A glutamate on one helix of YtcD, a putative bacterial HTH-type transcriptional regulator, stood out in this binding site: four side chains of the starting nanobody met it at once. All the structures and binding effects described here were computed by prediction, and none was measured in a laboratory.

Target sequence: MSKKILKKSRESYERLEQVIGCKWSVSVLEAIRMGINRPGALERSIEGISAKILSERLRKLTAYGLLDKHAFAEVPPRTEYVLTKTGESLVEIISRIQELDKEIHEAQ

Starting nanobody: DVQLVESGGGLVQAGGSLRLSCAASGFDFSDYAMFWGRQAPGKGREWVSDIYRSGRLTAYASSVKGRFTISRDNAKNTLYLQMNNLKPEDTALYYCAKRSETGQGGAIFSWGQGTQVTVSS

Folding the sequences together gives this model.
Amino acid sequence: MSKKILKKSRESYERLEQVIGCKWSVSVLEAIRMGINRPGALERSIEGISAKILSERLRKLTAYGLLDKHAFAEVPPRTEYVLTKTGESLVEIISRIQELDKEIHEAQ
Amino acid sequence: DVQLVESGGGLVQAGGSLRLSCAASGFDFSDYAMFWGRQAPGKGREWVSDIYRSGRLTAYASSVKGRFTISRDNAKNTLYLQMNNLKPEDTALYYCAKRSETGQGGAIFSWGQGTQVTVSS
Repeated sequence: MSKKILKKSRESYERLEQVIGCKWSVSVLEAIRMGINRPGALERSIEGISAKILSERLRKLTAYGLLDKHAFAEVPPRTEYVLTKTGESLVEIISRIQELDKEIHEAQ
Repeated sequence: DVQLVESGGGLVQAGGSLRLSCAASGFDFSDYAMFWGRQAPGKGREWVSDIYRSGRLTAYASSVKGRFTISRDNAKNTLYLQMNNLKPEDTALYYCAKRSETGQGGAIFSWGQGTQVTVSS
């Protein structure tokens, strides 16, 4: 019974880690939190990210349920991304992890 | 015409409380993250707090965390800042702001005129 609980906990963490552990995934979430919600603006605001990588990150975060994609029917099409309720919760958790990391660093 | 009008400032004794309001018009308030900043005499503007469009995700400067609470009412197009346990160093002109995206990847902020908060010792 304890082995099943530990395995289930590890599996949940591993899925999330694969999503937010990718380079720039946290940067994308933070930029969207700040109101930068179009692919072109995200690419310009996140140093070093390519259009190809950004597109992949946005697709992955959306598929995981952390972002909602809003497509506007105009020529050319306009696309915006916003945090879902789950995405907002995750950004808050990430912020607390970053605060803890800062505290650990300062204690050394 | 974007308009942000702050109110609720005043003179208060240290340890007191104030609630600031920011009435927004000229844009779809519920689509934007909103910000509070402040400017003390002789200093630059300082970020105080921000809140995501949903009202659920908030952040605070370390100097006010635990004492200030940001909130919003999207039905009333109003942003709030509850300030408790005020200190003389909180004396400043308080502004609300919204962020706008630009085509160059930079951000343009629209600021209100501000409301004065003065905390006496």

Residues are numbered sequentially along each chain, without an antibody numbering scheme. The glutamate was target Glu88, and its partners were Tyr52, Ser54, Arg56 and Leu57 in the binder's CDR2 loop. Each candidate carried replacements in the binder and was compared with the reference, the best design up to that point, beginning with the starting nanobody.

## Candidate 1: position 56

The replacement p.Arg56Trp removed a CDR2 arginine that lay against target Lys85 and formed a salt bridge with target Glu88. The sequence containing it was predicted to bind far more loosely. No reliable arrangement of the complex emerged. Tryptophan is bulky and neutral, so the lost charge pair was a plausible cause.

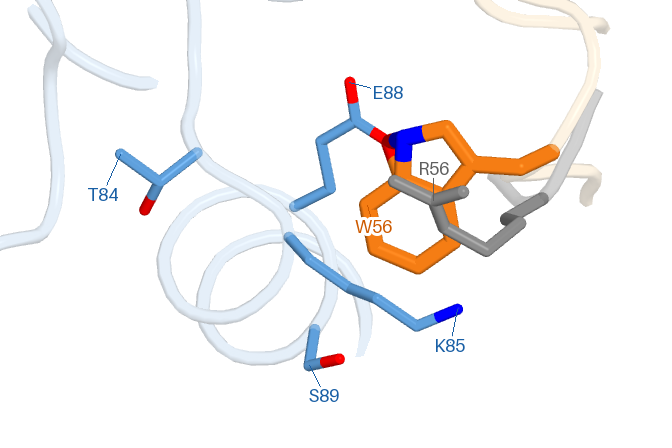
The replacement p.Arg56Trp, with the old side chain gray, the new one orange, and target Thr84, Lys85, Glu88 and Ser89 blue. In every panel, a dashed line is a polar contact in that particular model; the text goes by what most predictions agree on, which may be fewer bonds.

## Candidate 2: positions 35 and 50

In p.Phe35Tyr + p.Asp50Phe, the original CDR1 phenylalanine had rested on target Met34, and the CDR2 aspartate had formed a salt bridge with target Arg33. With both introduced, the modelled complex was much weaker. Its geometry was uncertain. Losing the salt bridge probably hurt, although the added tyrosine hydroxyl could also have contributed.

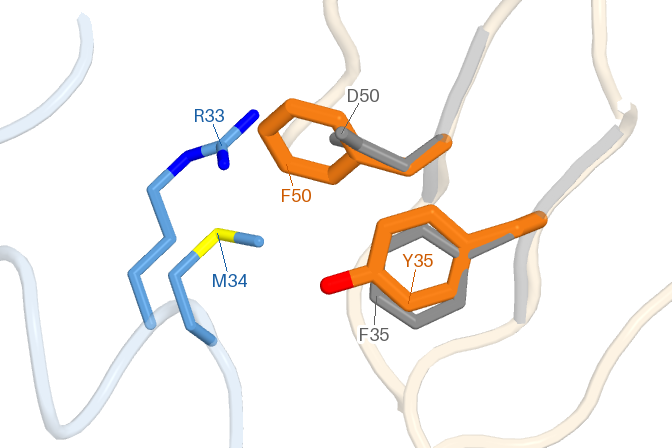
The p.Phe35Tyr + p.Asp50Phe variant laid onto the earlier pose, beside target Arg33 and Met34.

## Candidate 3: position 101

The replacement p.Glu101Ala shortened a CDR3 glutamate that contacted target Arg38 and Ala41. The change left predicted affinity about the same and was not kept. Alanine found no steady partner, while binder Arg99 gained a contact with target Gly35, perhaps offsetting the loss.

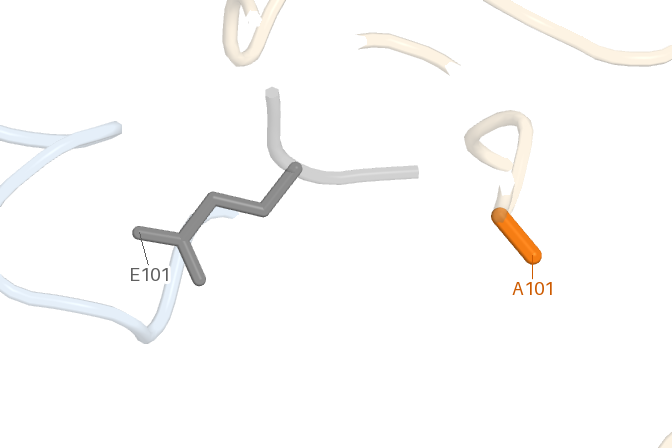
The replacement p.Glu101Ala, with the old binder laid onto the new pose.

## Candidate 4: positions 54 and 56

The pair p.Ser54Asp + p.Arg56Lys altered two partners of target Glu88: the hydrogen-bonding serine and the salt-bridging arginine, which also touched target Lys85. The computed result was a large loss of binding relative to the reference. The binder could not be placed with confidence. Aspartate may have repelled the glutamate, and lysine, though positive, lacks arginine's reach and hydrogen-bonding geometry.

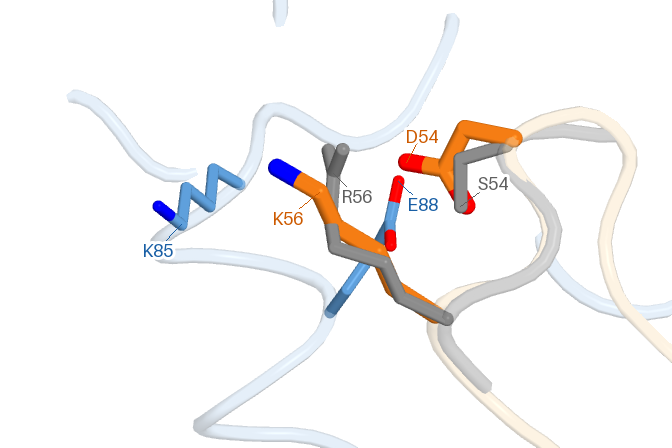
The p.Ser54Asp + p.Arg56Lys variant laid onto the earlier pose, near target Lys85 and Glu88.

## Candidate 5: position 107

The replacement p.Ala107Val enlarged a CDR3 alanine that had no stable target contact. Predicted affinity came out about even, so the reference stood. Valine only grazed target Ala41, and binder Arg99 picked up a contact with target Met34, apparently too little to matter.

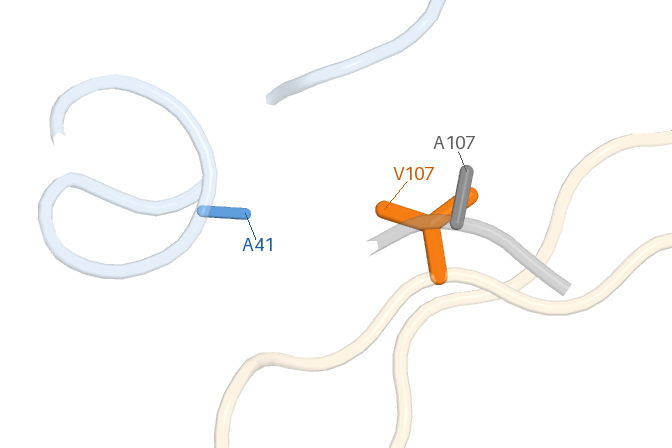
The replacement p.Ala107Val near target Ala41, with the old binder laid onto the new pose.

## Candidate 6: positions 56 and 99

The pair p.Arg56Ser + p.Arg99Lys exchanged the CDR2 arginine that engaged target Lys85 and Glu88 and a CDR3 arginine lying on target Ile36. This sequence was expected to bind much more loosely. It gave no dependable pose. Every candidate lacking binder Arg56 had fared badly, which cast suspicion on the serine without clearing the lysine.

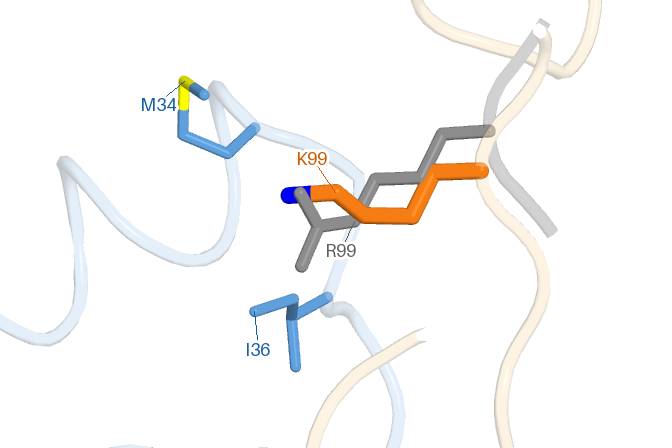
The replacement p.Arg99Lys beside target Met34 and Ile36.

## Candidate 7: positions 99 and 102

In p.Arg99Ile + p.Thr102Ser, the outgoing arginine had lain on target Ile36, and the CDR3 threonine had just brushed target Arg44. When both were introduced, the predicted complex was tighter, and it became the reference. Isoleucine settled against target Gly35 and Ile36, while serine kept the faint contact with target Arg44. A branched hydrocarbon probably suited this nonpolar stretch of loop better than a charged side chain, though neither replacement was tested alone.

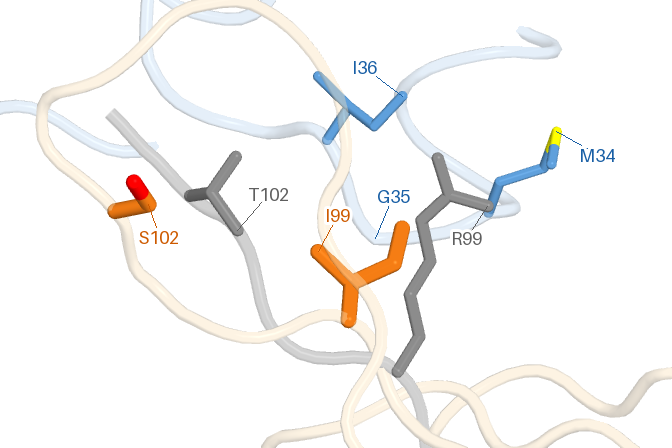
The pair p.Arg99Ile + p.Thr102Ser, shown with target Met34, Gly35 and Ile36.

## Candidate 8: positions 52 and 99

Next came p.Tyr52Leu + p.Ile99Met. The CDR2 tyrosine had contacted target Arg33, Leu83 and Glu88 and hydrogen-bonded to the backbone of that leucine; the isoleucine had covered target Gly35 and Ile36. The change sharply decreased predicted affinity. New contacts could not be trusted. A leucine side chain offers neither a broad ring nor a hydroxyl, a likely cost, but methionine's share remained unknown.

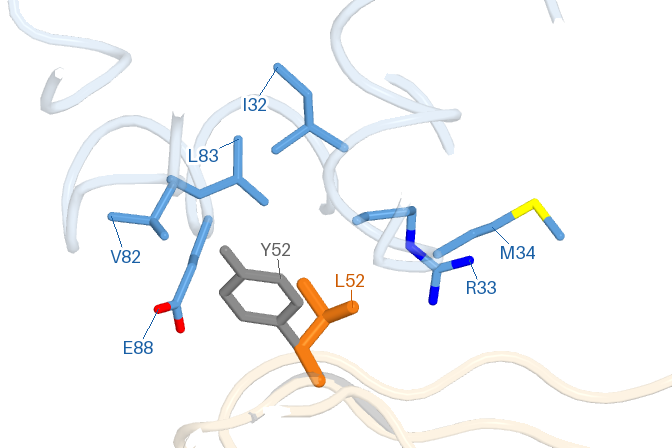
The replacement p.Tyr52Leu laid onto the earlier pose, among target residues including Arg33, Val82, Leu83 and Glu88.

## Candidate 9: positions 54 and 105

The pair p.Ser54His + p.Gly105Glu replaced the serine bonded to target Glu88 and a CDR3 glycine that skimmed target Arg44. The result was a heavy loss in computed binding. No clear binding mode remained. Histidine may have crowded the glutamate, or giving up glycine may have restricted the shape of CDR3.

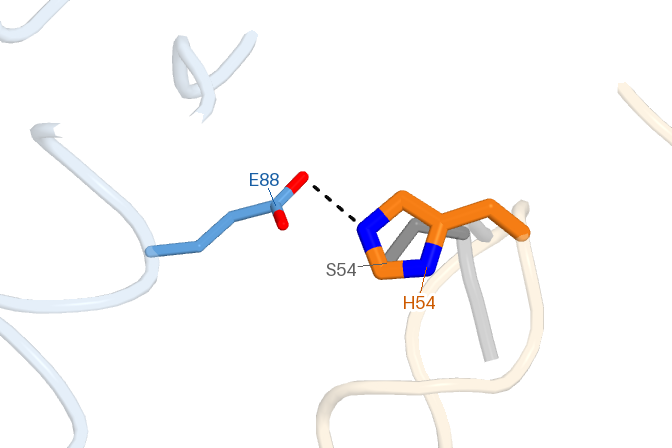
The replacement p.Ser54His next to target Glu88.

## Candidate 10: position 54

The single replacement p.Ser54Asn exchanged the same hydrogen-bond partner of target Glu88 for an amide. Its predicted affinity came out far behind the reference. Asparagine still formed a hydrogen bond to that glutamate, so the contacts did not explain the loss. A need for small size would fit all three replacements tried here.

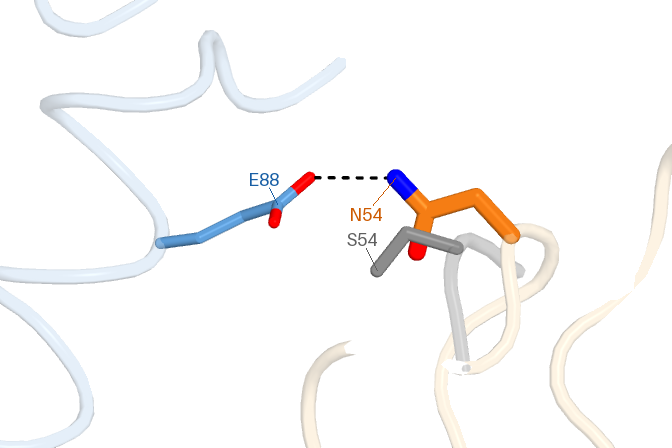
The replacement p.Ser54Asn next to target Glu88.

## Candidate 11: position 101

The replacement p.Glu101Ala was tried again, now alongside binder Ile99 and Ser102. In this reference, the glutamate sat close to the like charge of target Glu80. The new sequence was predicted to bind more tightly and became the reference. Alanine rested against target Arg38, and relief of charge repulsion was the likely benefit. The glutamate had different neighbours in the starting complex, which may explain why the same replacement had been neutral there.

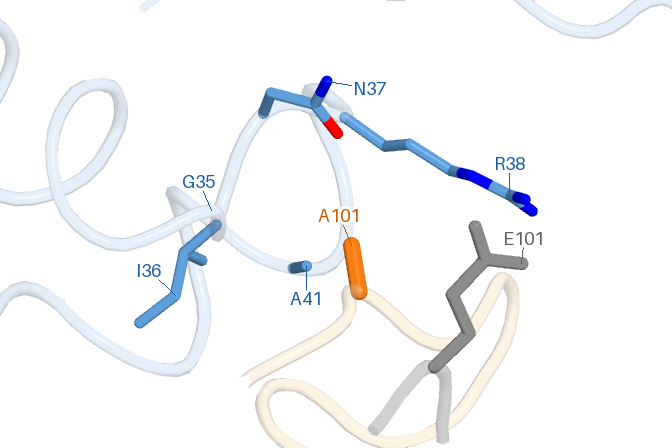
The replacement p.Glu101Ala near target Gly35 to Arg38 and Ala41, with the old binder laid onto the new pose.

## Candidate 12: positions 57 and 107

In p.Leu57Tyr + p.Ala107Leu, the CDR2 leucine had nestled among target Arg33, Glu88, Val91 and Glu92, whereas the alanine had no lasting contact. With these replacements, the modelled complex was far weaker. The binder's placement was unresolved. Tyrosine may have been too large for the leucine's niche, although extra bulk at position 107 could also have interfered.

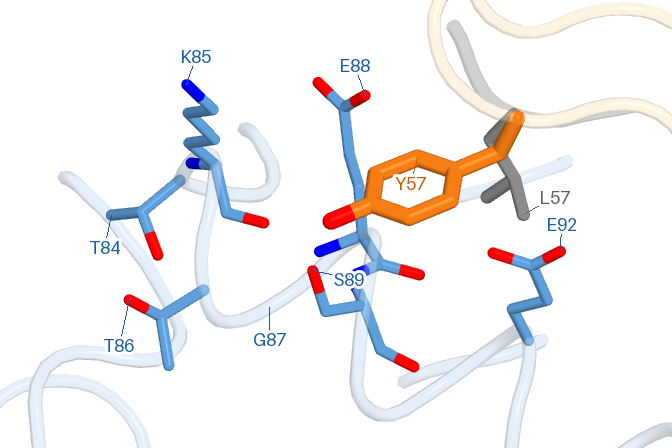
The replacement p.Leu57Tyr laid onto the earlier pose, with target Thr84 to Ser89 and Glu92.

## Candidate 13: position 58

The replacement p.Thr58Leu changed a CDR2 threonine in only glancing contact with target Arg33. It greatly decreased predicted affinity, leaving no credible pose. So slight a contact did not account for this; the threonine may have helped shape CDR2.

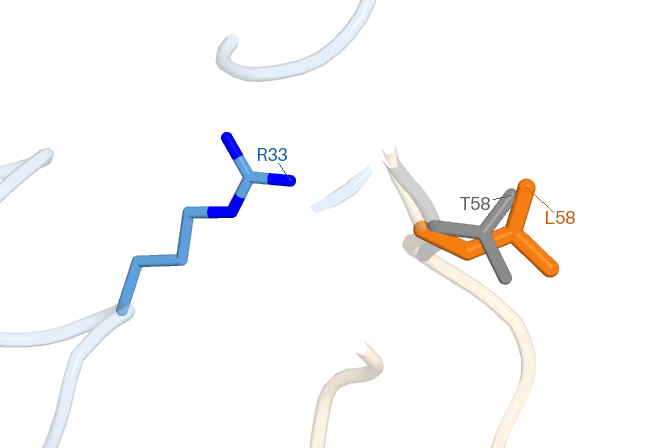
The p.Thr58Leu variant laid onto the earlier pose, beside target Arg33.

## Candidate 14: positions 57 and 101

The pair p.Leu57Phe + p.Ala101Asp replaced the leucine amid target Arg33, Glu88, Val91 and Glu92 and the alanine on target Arg38. Computed binding showed a large loss against the reference. The interface was too uncertain to read. An aromatic ring may again have fitted poorly at position 57, and aspartate restored a negative charge whose removal had seemed helpful.

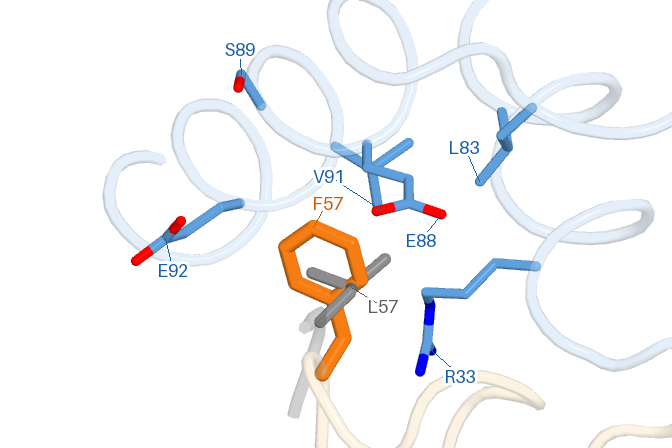
The replacement p.Leu57Phe among target residues including Arg33, Glu88, Val91 and Glu92.

## Candidate 15: positions 102 and 107

In p.Ser102Thr + p.Ala107Val, a serine that now lightly touched target Arg38 reverted to threonine, and the alanine without a steady partner grew to valine. Predicted affinity came out ahead, making this the reference. Threonine kept the marginal contact, while valine lay against target Ile36. That hydrophobic contact, absent in candidate 5, was a plausible source of the gain, but the two replacements were not separated in this background.

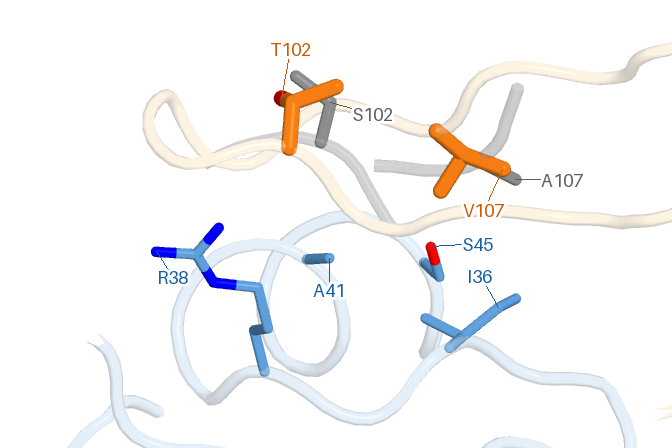
The pair p.Ser102Thr + p.Ala107Val, with target Ile36, Arg38, Ala41 and Ser45.

## Candidate 16: position 33

The replacement p.Ala33Val enlarged a CDR1 alanine at the fringe of target Arg33 and Met34. The resulting sequence was predicted to bind far more loosely. No convincing pose was found; there may have been no room for a branched side chain.

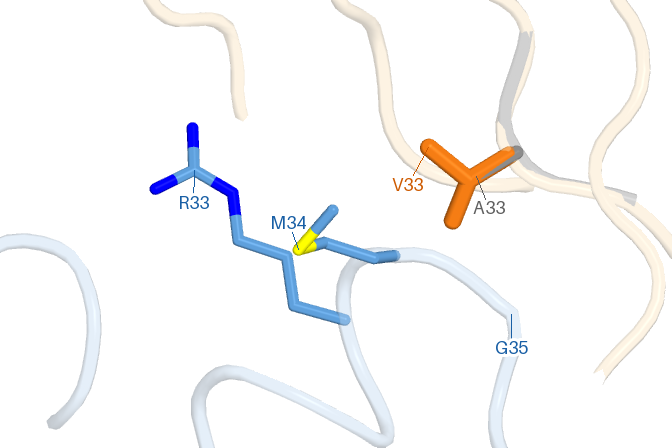
The p.Ala33Val variant laid onto the earlier pose, near target Arg33, Met34 and Gly35.

## What the predictions favored

Candidate 15 was the best design overall, with predicted binding far better than at the start and a confidently modelled interface. Its net change was p.Arg99Ile + p.Glu101Ala + p.Ala107Val.

Final sequence: DVQLVESGGGLVQAGGSLRLSCAASGFDFSDYAMFWGRQAPGKGREWVSDIYRSGRLTAYASSVKGRFTISRDNAKNTLYLQMNNLKPEDTALYYCAKISATGQGGVIFSWGQGTQVTVSS

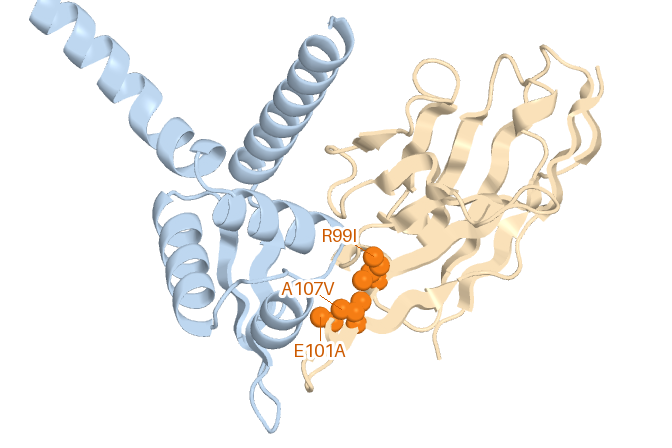
The whole final complex, with the target pale blue, the binder pale orange and side chains that differ from the start as orange spheres.

The predictions favored preserving the binder's CDR2 around target Arg33 and Glu88. This meant opposite charges from Asp50 and Arg56, a small hydrogen-bonding Ser54, an aliphatic Leu57, and Tyr52 with its ring and its bond to the backbone of target Leu83. Around this core, binder Phe35 met target Met34, binder Arg53 met target Val82, and framework Lys65 paired with target Glu99.

In CDR3 they favored compact nonpolar side chains, whose value appeared to depend on their neighbours: Ile99, finally resting on target Met34, Ala101 on target Arg38, and Val107 on target Ile36. Binder Gln104 added a backbone hydrogen bond to target Arg44.

The clearest things to avoid in the binder were Val33, Asn54, Trp56 and Leu58, each predicted to be very costly alone. Paired replacements argued more tentatively against losing Asp50 or Tyr52 and against aromatic rings at position 57. Once Ile99 and Ser102 were present, the predictions also disfavored a negative charge at position 101.